# Designing a minibinder against a bacterial alkaline-shock protein

The target was a bacterial alkaline-shock protein, or possibly one domain of it. The site comprised an exposed strand near its amino terminus, neighbouring helices and the adjoining loops.

Target sequence: MIQARDLGRIEVSRHVVATIAGHAAAGCYGVVAMAARGLRDGLAERLHRDKLHRGVEVEVREDGIAVSLYVIVEYGTRVSEVAHNLSNAVRYSVERTLGLPVVEVNVNVQGIHISGGSGS

Starting binder, 71 residues: NDIELSRRQASRLLRRIMRRLPNRRVLERDSVVDEDGGVEYRVYFEEDGILFLVRRFREDGEPVFHLDVVD

Modelled complex:
Amino acid sequence: MIQARDLGRIEVSRHVVATIAGHAAAGCYGVVAMAARGLRDGLAERLHRDKLHRGVEVEVREDGIAVSLYVIVEYGTRVSEVAHNLSNAVRYSVERTLGLPVVEVNVNVQGIHISGGSGS
Amino acid sequence: NDIELSRRQASRLLRRIMRRLPNRRVLERDSVVDEDGGVEYRVYFEEDGILFLVRRFREDGEPVFHLDVVD
């Protein structure tokens, strides 16, 4: 049907990258939620609560894609391990699905969730 | 803002999509004709719980394939 020589140019929405990354991140152990960056989290959450791309920023660079994740992690997990696993999962999922190089993954912990426990 | 792929990246993405189509749920294919007689072809498919949309159309006389998601 369609041949590569007849395609012209191929474009990928940044929304695709963000959605894939958010889906992968939300499935990682220790990640409670994706959180929009800072400024209007409560309002943005009400307007976009079903959006998989929430809490993901995508930057297009000459050598590939940089992804920034904004997450809430579970209390009692090792944040460095959560961040490492998140980075690997997002990189794997984006590269497997799109074949585009992910040259950087930044993990930004916006908060810690405590489920049903009282802190000392 | 869309990411325009290099020819090599585009070829690689196309091969991934075409190789995996037999294992993907293609939900719908349709086309839309605009007032200028241009035709946009659309394919909706689902992979890993994400609904993808591929559009094929012309922009300034150039063929374009555009990958997006449906929210």
């Amino acid at each position: 049907m369609i041949q590569a020589r007849d395609l012209g140019r191929i474009e990928v929405s940044r929304h695709v990258v963000a959605t894939i990354a958010g889906h992968a991140a939300a499935g990682c152990y220790g990640v409670v939620a994706m959180a929009a960056r800072g400024l209007r989290d409560g309002l943005a959450e009400r307007l976009h609560r079903d959006k998989l791309h929430r809490g993901v920023e995508v930057e297009v660079r000459e050598d590939g894609i940089a992804v920034s994740l904004y997450v809430i992690v579970e209390y009692g997990t090792r944040v460095s391990e959560v961040a490492h696993n998140l980075s690997n999962a997002v990189r794997y999922s984006v590269e497997r699905t799109l074949g585009l190089p992910v040259v950087e993954v930044n993990v930004n912990v916006q908060g810690i969730h405590i489920s049903g426990g009282s802190g000392s | 803002n869309d990411i325009e792929l290099s020819r090599r990246q585009a070829s690689r993405l196309l091969r991934r999509i075409m190789r995996r189509l037999p294992n993907r749920r293609v939900l719908e294919r349709d086309s839309v004709v605009d007032e200028d007689g241009g035709v946009e072809y659309r394919v909706y498919f689902e992979e890993d719980g994400i609904l993808f949309l591929v559009r094929r159309f012309r922009e300034d006389g150039e063929p374009v394939f555009h990958l997006d998601v449906v929210d």

The binder's last strand paired with target Arg9 to Ser13, while its amino-terminal loop and helix lay alongside. All structures were computed, and each mutation's effect was inferred from predictions rather than measured. Every mutant of the binder was compared with the baseline, the best design up to that point.

## Glutamate 4 to aspartate, aspartate 71 to asparagine

Binder Glu4 lay against target Arg9, near the like-charged Glu11, and binder Asp71 hydrogen-bonded to target His15. Seemingly, the mutant's predicted affinity was higher than the starting design's, and it became the baseline.

Asp4 only grazed target Val60, Asn71 had no steady partner, and binder Gln9 gained a hydrogen bond to the backbone of target Arg61. Less repulsion from Glu11 may have helped, but neither mutation was tested alone.

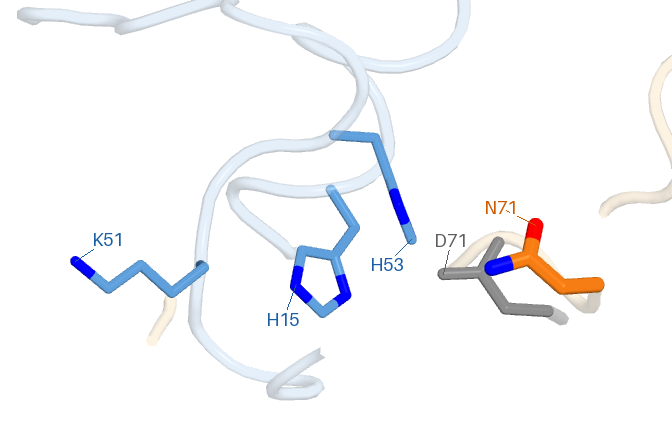
Aspartate 71 to asparagine near target His15, Lys51 and His53, with the old side chain gray, the new one orange and target residues blue. Each close-up shows one of several predicted models, with close polar atoms joined by dashes; the text follows the consensus of the predictions, so the two can differ.

## Phenylalanine 65 to tryptophan

Phe65, in the pairing strand, touched target Leu7 and Ile10 and made backbone hydrogen bonds with Arg9 and Glu11. With tryptophan in place, predicted binding was weaker than for the baseline.

Trp65 kept the pairing and the Ile10 contact, and hydrogen-bonded to the Leu7 backbone instead of packing there. Binder Arg12 lost its bond to target Gly99, so the larger ring may have shifted the fit.

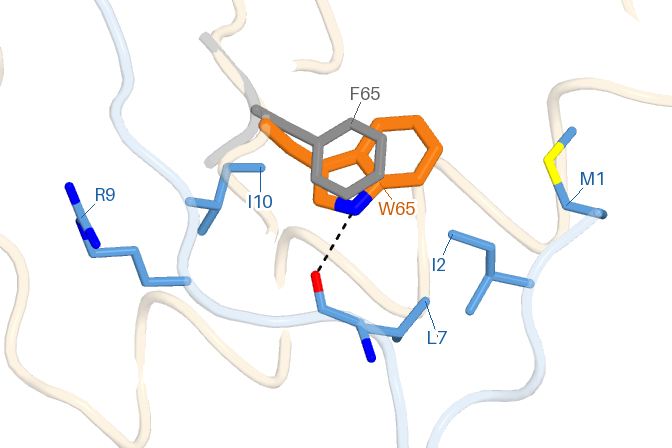
Phenylalanine 65 to tryptophan beside target Leu7, Arg9 and Ile10.

## Phenylalanine 65 to methionine

Here a flexible chain replaced the ring lying against target Leu7 and Ile10. From what the model said, methionine likely had no effect on binding, and the baseline stood.

Met65 lost both packing contacts but kept the backbone bonds, suggesting that the aromatic ring was dispensable.

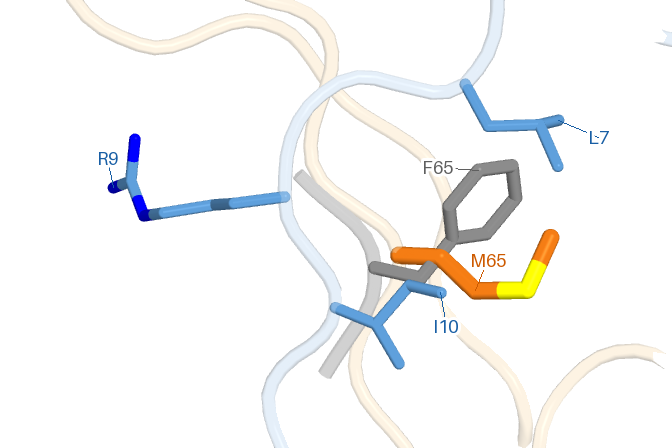
Phenylalanine 65 to methionine beside target Leu7, Arg9 and Ile10.

## Aspartate 2 to asparagine, proline 63 to threonine

Binder Asp2 touched target Val12 near the acidic Glu11; Pro63 rested on target Gly8 and shared a backbone bond with Arg9. For this pair, predicted binding was higher, and both mutations were carried forward.

Asn2 hydrogen-bonded to Glu11, while Thr63 kept the backbone bond but left Gly8. A neutral amide can donate a hydrogen bond to a carboxylate that would repel aspartate, and threonine suits strands better than proline. Either could have contributed.

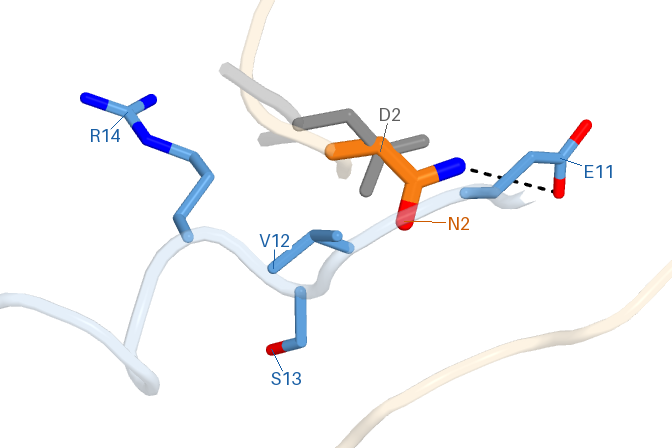
Aspartate 2 to asparagine beside target Glu11, Val12, Ser13 and Arg14.

## Aspartate 4 to arginine, histidine 66 to isoleucine

Binder Asp4 brushed target Val60, and His66 lay against target Glu11. The computed expectation was that these mutations weakened binding, so they were dropped.

Arg4 settled against the like-charged target Arg9, and Ile66 hardly reached Glu11. Repulsion and the loss of a polar partner were both plausible costs.

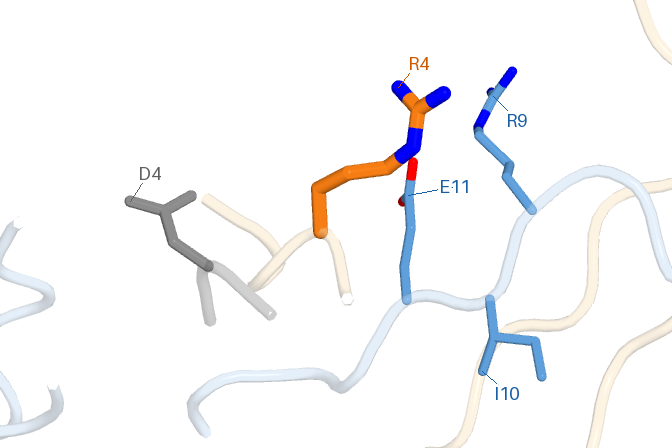
Aspartate 4 to arginine near target Arg9, Ile10 and Glu11, with the old binder overlaid on the new pose.

## Leucine 13 to phenylalanine, arginine 20 to asparagine

In the binder's helix, Leu13 nestled among target Ile10, Val12, Leu98 and Leu100, while Arg20 sat near the like-charged target Arg96. Seemingly, this mutant's predicted affinity was far below the baseline's.

Phe13 kept Ile10 and Val12 but lost both leucines, and Asn20 had no lasting contact. The rigid ring probably fitted this hydrophobic cluster poorly, though it was not tested alone.

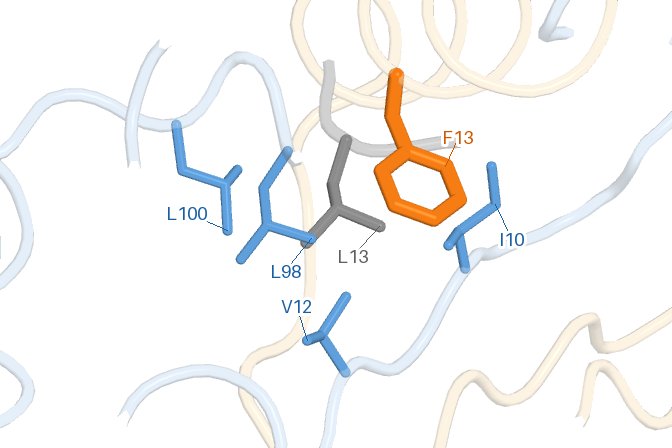
Leucine 13 to phenylalanine among target Ile10, Val12, Leu98 and Leu100.

## Histidine 66 to isoleucine

This time His66, which lay against target Glu11, was changed by itself. With isoleucine in place, modelled binding was much weaker than for the baseline.

Ile66 again scarcely met Glu11, and the binder's helix lost contacts with target Arg61 and Leu100. A hydrocarbon probably made a poor neighbour for the carboxylate. This mutation could thus account for the earlier pair's loss, although the contacts did not explain why it cost more alone.

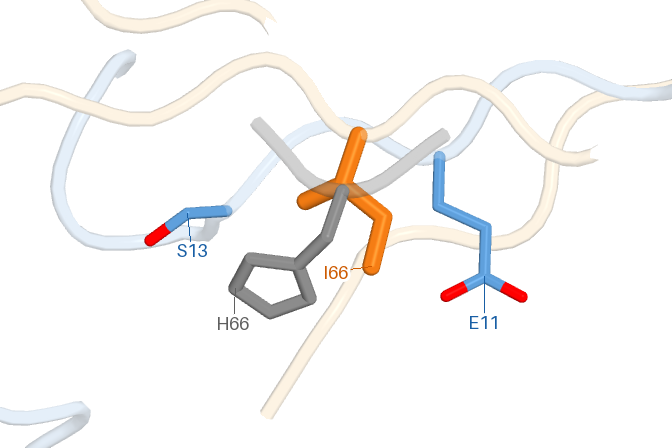
Histidine 66 to isoleucine beside target Glu11 and Ser13.

## Arginine 7 to histidine, aspartate 48 to tyrosine

Binder Arg7 had no steady contact, whereas Asp48, in a loop, formed a salt bridge with target Arg96. According to the model, the pair likely diminished binding greatly.

His7 stayed unengaged. Tyr48 lay against target Ile20, His23 and Thr97 and hydrogen-bonded to the last two, but the salt bridge was gone. The added contacts may have been a poor trade for that charge pair.

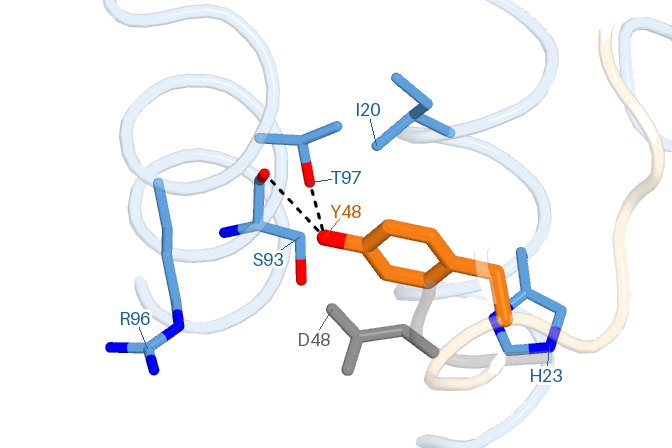
Aspartate 48 to tyrosine near target Ile20, His23, Arg96 and Thr97.

## Glutamine 9 to glutamate, isoleucine 17 to methionine

Binder Gln9 hydrogen-bonded to the backbone of target Arg61, and Ile17 just reached target Thr97. For this mutant, predicted binding was much lower.

Neither new residue held a contact. Glutamate cannot donate a hydrogen bond to a backbone carbonyl as glutamine can, which may explain the loss, though Met17 could have shared in it.

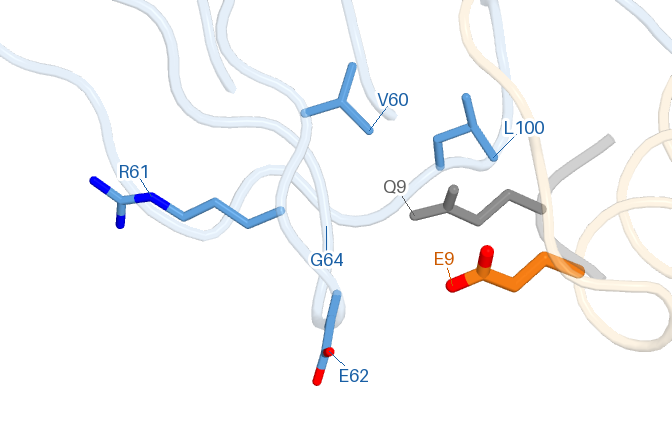
Glutamine 9 to glutamate near target Val60, Arg61, Glu62 and Leu100.

## Glutamine 9 to valine, leucine 67 to threonine

Binder Gln9 bonded to target Arg61; Leu67 packed against target Val12 and Val16 and made backbone bonds with Glu11 and Ser13. The prediction was that these mutations weakened binding severely.

The model could not place the binder reliably, so no new contacts could be read. Losing an amide, shortening a hydrophobic anchor, or both might have been responsible.

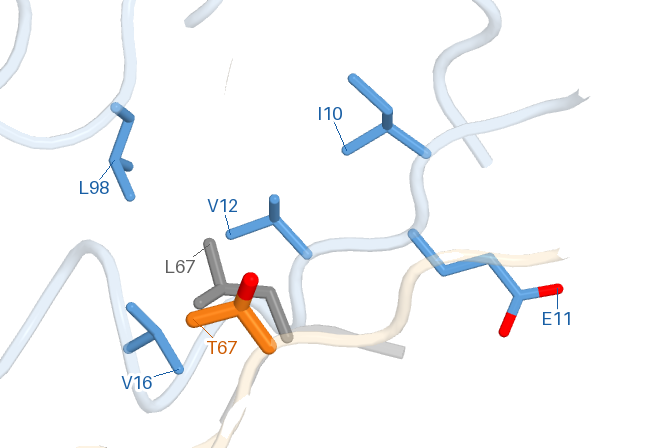
Leucine 67 to threonine near target Ile10, Glu11, Val12 and Val16.

## Asparagine 1 to serine

The binder's first residue made a backbone hydrogen bond with target Arg14. The serine mutant's predicted affinity seemed about the same as the baseline's, and asparagine was retained.

Ser1 made the same bond, presumably because a main-chain interaction asks little of the side chain.

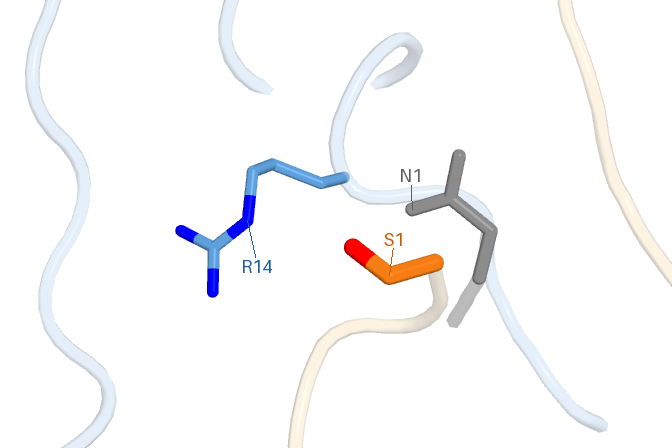
Asparagine 1 to serine beside target Arg14.

## Leucine 67 to glutamine

Binder Leu67 covered target Val12 and Val16 from the pairing strand. With glutamine in place, predicted binding was far weaker than for the baseline.

No dependable pose emerged. This single mutation showed the position's importance to the prediction, probably because an amide finds no hydrogen-bonding partner among valine side chains.

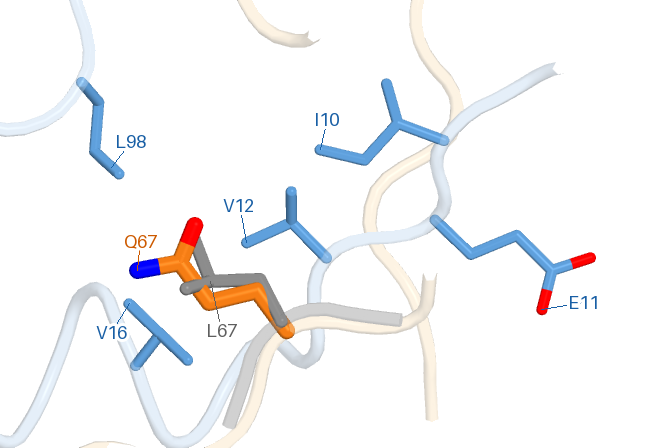
Leucine 67 to glutamine near target Val12, Val16 and Leu98.

## Valine 64 to tyrosine, aspartate 68 to valine

Binder Val64 lay against target Arg9 and Glu11, and Asp68 hydrogen-bonded to target Ser13. From what the model said, the pair likely diminished binding sharply.

The binder's placement became uncertain. Tyrosine may have crowded the paired strands, and valine's side chain cannot bond to serine, but their effects could not be separated.

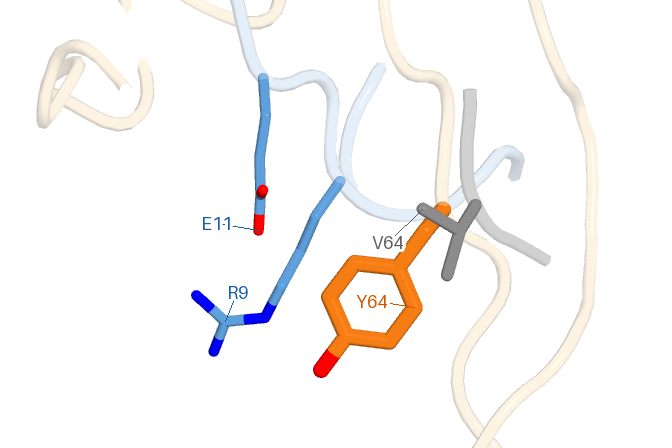
Valine 64 to tyrosine beside target Arg9 and Glu11.

## Arginine 7 to isoleucine, arginine 12 to phenylalanine

Binder Arg7 had no regular partner, while Arg12 hydrogen-bonded to the backbone of target Gly99 and lay against Leu100. For these mutations, computed binding was far lower.

Neither replacement engaged the target steadily, and the binder's amino-terminal loop lost contacts too. Position 12 was the likelier cause, since phenylalanine cannot replace arginine's hydrogen bond.

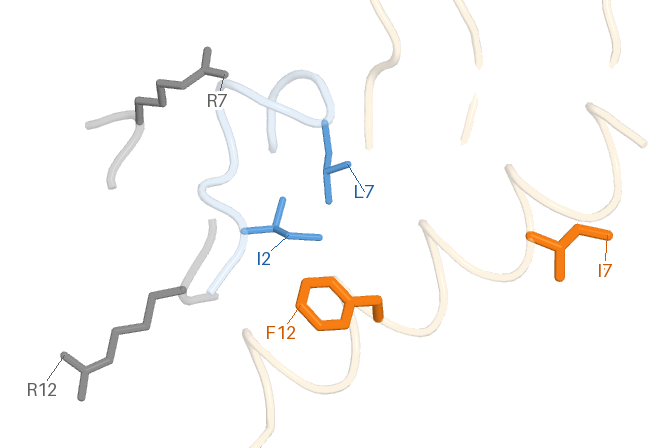
Arginine 12 to phenylalanine and arginine 7 to isoleucine, with target Ile2 and Leu7 drawn and the old binder overlaid on the new pose.

## Arginine 7 to asparagine, arginine 20 to glutamine

Binder Arg7 was free of steady contacts, and Arg20 sat near target Arg96. The modelled expectation was that this pair left binding unchanged, and the baseline stayed.

Neither amide found a partner, and removing the like-charge pairing brought no evident gain. This tolerance pointed to positions 13, 48 and 12 in the earlier double mutants, though those used different replacements at 7 or 20.

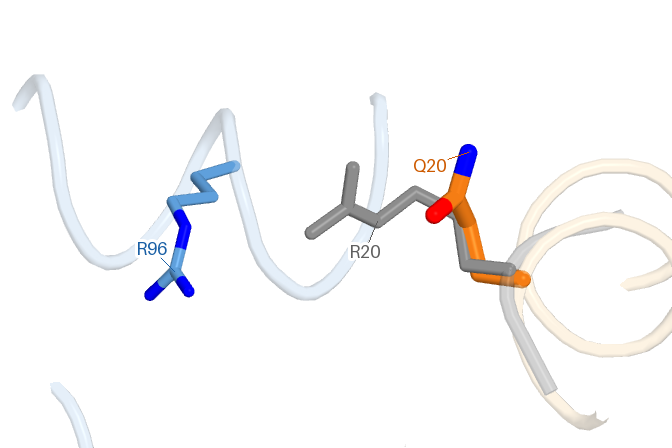
Arginine 20 to glutamine near target Arg96.

## Leucine 5 to alanine, leucine 67 to tyrosine

Binder Leu5 touched target Val60, and Leu67 rested on target Val12 and Val16. Seemingly, the mutant's predicted affinity was much lower than the baseline's.

Again the pose was unreliable. Ala5 may have contributed, but the results with threonine, glutamine and tyrosine together suggested that position 67 needed a nonpolar side chain of about leucine's size.

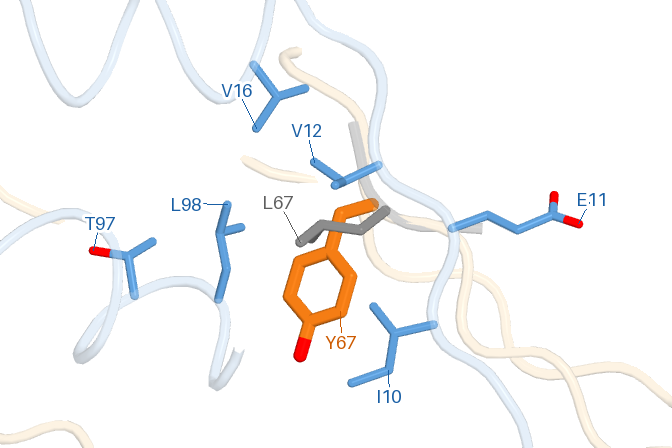
Leucine 67 to tyrosine near target Val12, Val16, Thr97 and Leu98.

## Phenylalanine 65 to arginine

In this baseline, Phe65 touched target Ile10 and paired through its backbone with Arg9 and Glu11. With arginine in place, predicted binding was stronger, and the mutant became the baseline.

Arg65 kept those contacts and added a hydrogen bond to the backbone of target Leu7, while binder Arg12 drew against target Gly99. Tryptophan had also bonded to Leu7 yet fared worse, so that bond alone was no explanation. Perhaps flexible arginine could make it without displacing the binder's helix.

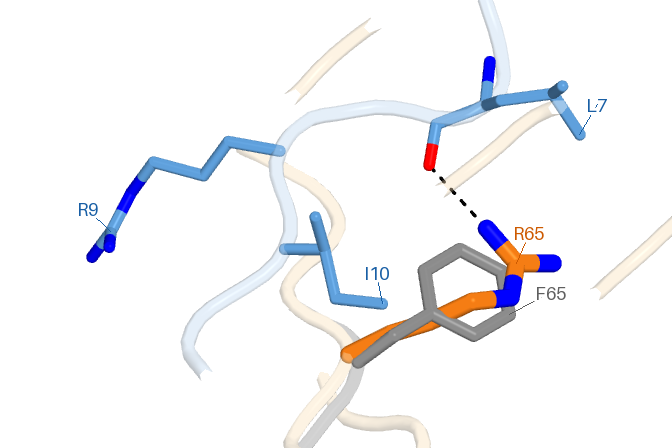
Phenylalanine 65 to arginine beside target Leu7, Arg9 and Ile10.

## Asparagine 1 to serine, arginine 16 to lysine

Binder Asn1 touched target Arg14 and bonded to its backbone. Arg16 hydrogen-bonded to the backbone of target Arg96 and lay against Leu98 and Gly99. The model indicated that the pair likely had no effect on binding, and it was not adopted.

Ser1 kept only the backbone bond, and Lys16 kept only the packing. The bond to Arg96 therefore appeared dispensable.

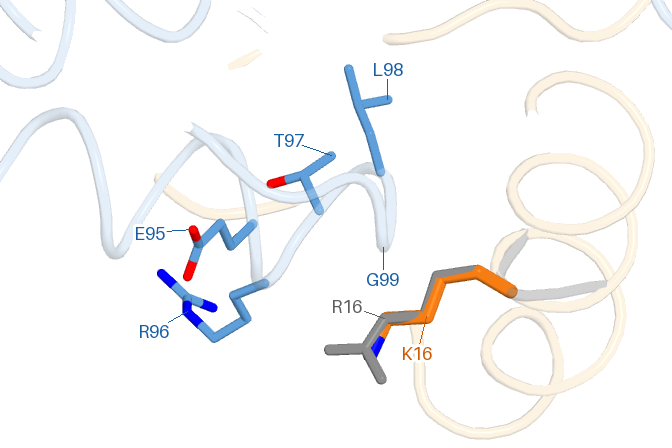
Arginine 16 to lysine near target Arg96, Leu98 and Gly99.

## What the predictions favored

The best design carried binder Asn2, Asp4, Thr63, Arg65 and Asn71. It had a confidently modelled interface and was predicted to bind far better than the starting design.

Final sequence: NNIDLSRRQASRLLRRIMRRLPNRRVLERDSVVDEDGGVEYRVYFEEDGILFLVRRFREDGETVRHLDVVN

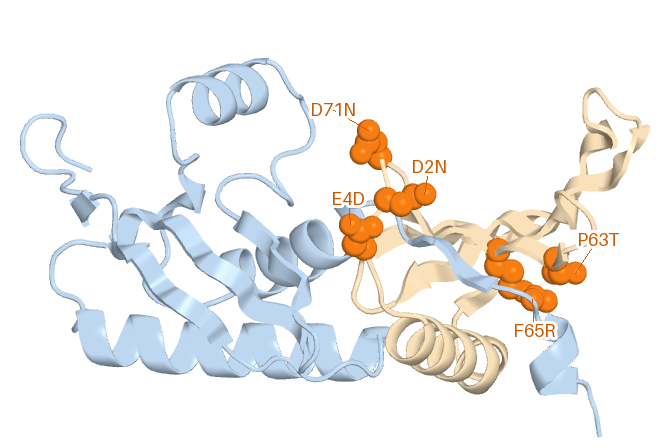
The final complex, with the target pale blue, the binder pale orange and side chains that differ from the start as orange spheres.

The predictions favored backbone pairing of binder residues 63 to 67 with target Arg9 to Ser13, supported by leucines at 67 and 13 against the target's hydrophobic patch. Binder Ile3, Ile50, Phe52 and Val69 added nonpolar contacts but were never varied.

Around that core, polar side chains were preferred: His66 and probably Asn2 beside target Glu11, and a flexible arginine at 65 reaching the Leu7 backbone. Double mutants suggested, less firmly, keeping binder Gln9 and Arg12 for their bonds to the target backbone, Asp48 opposite Arg96, a small residue at 64 and a hydrogen-bonding one at 68. Binder positions 1, 7, 16 and 20 tolerated some polar replacements.

The changes to avoid, by these predictions, were polar or bulky residues at 67, isoleucine at 66, tryptophan at 65 and probably a ring at 13. Trading a salt bridge or hydrogen bond for more nonpolar surface also tended to lower predicted binding.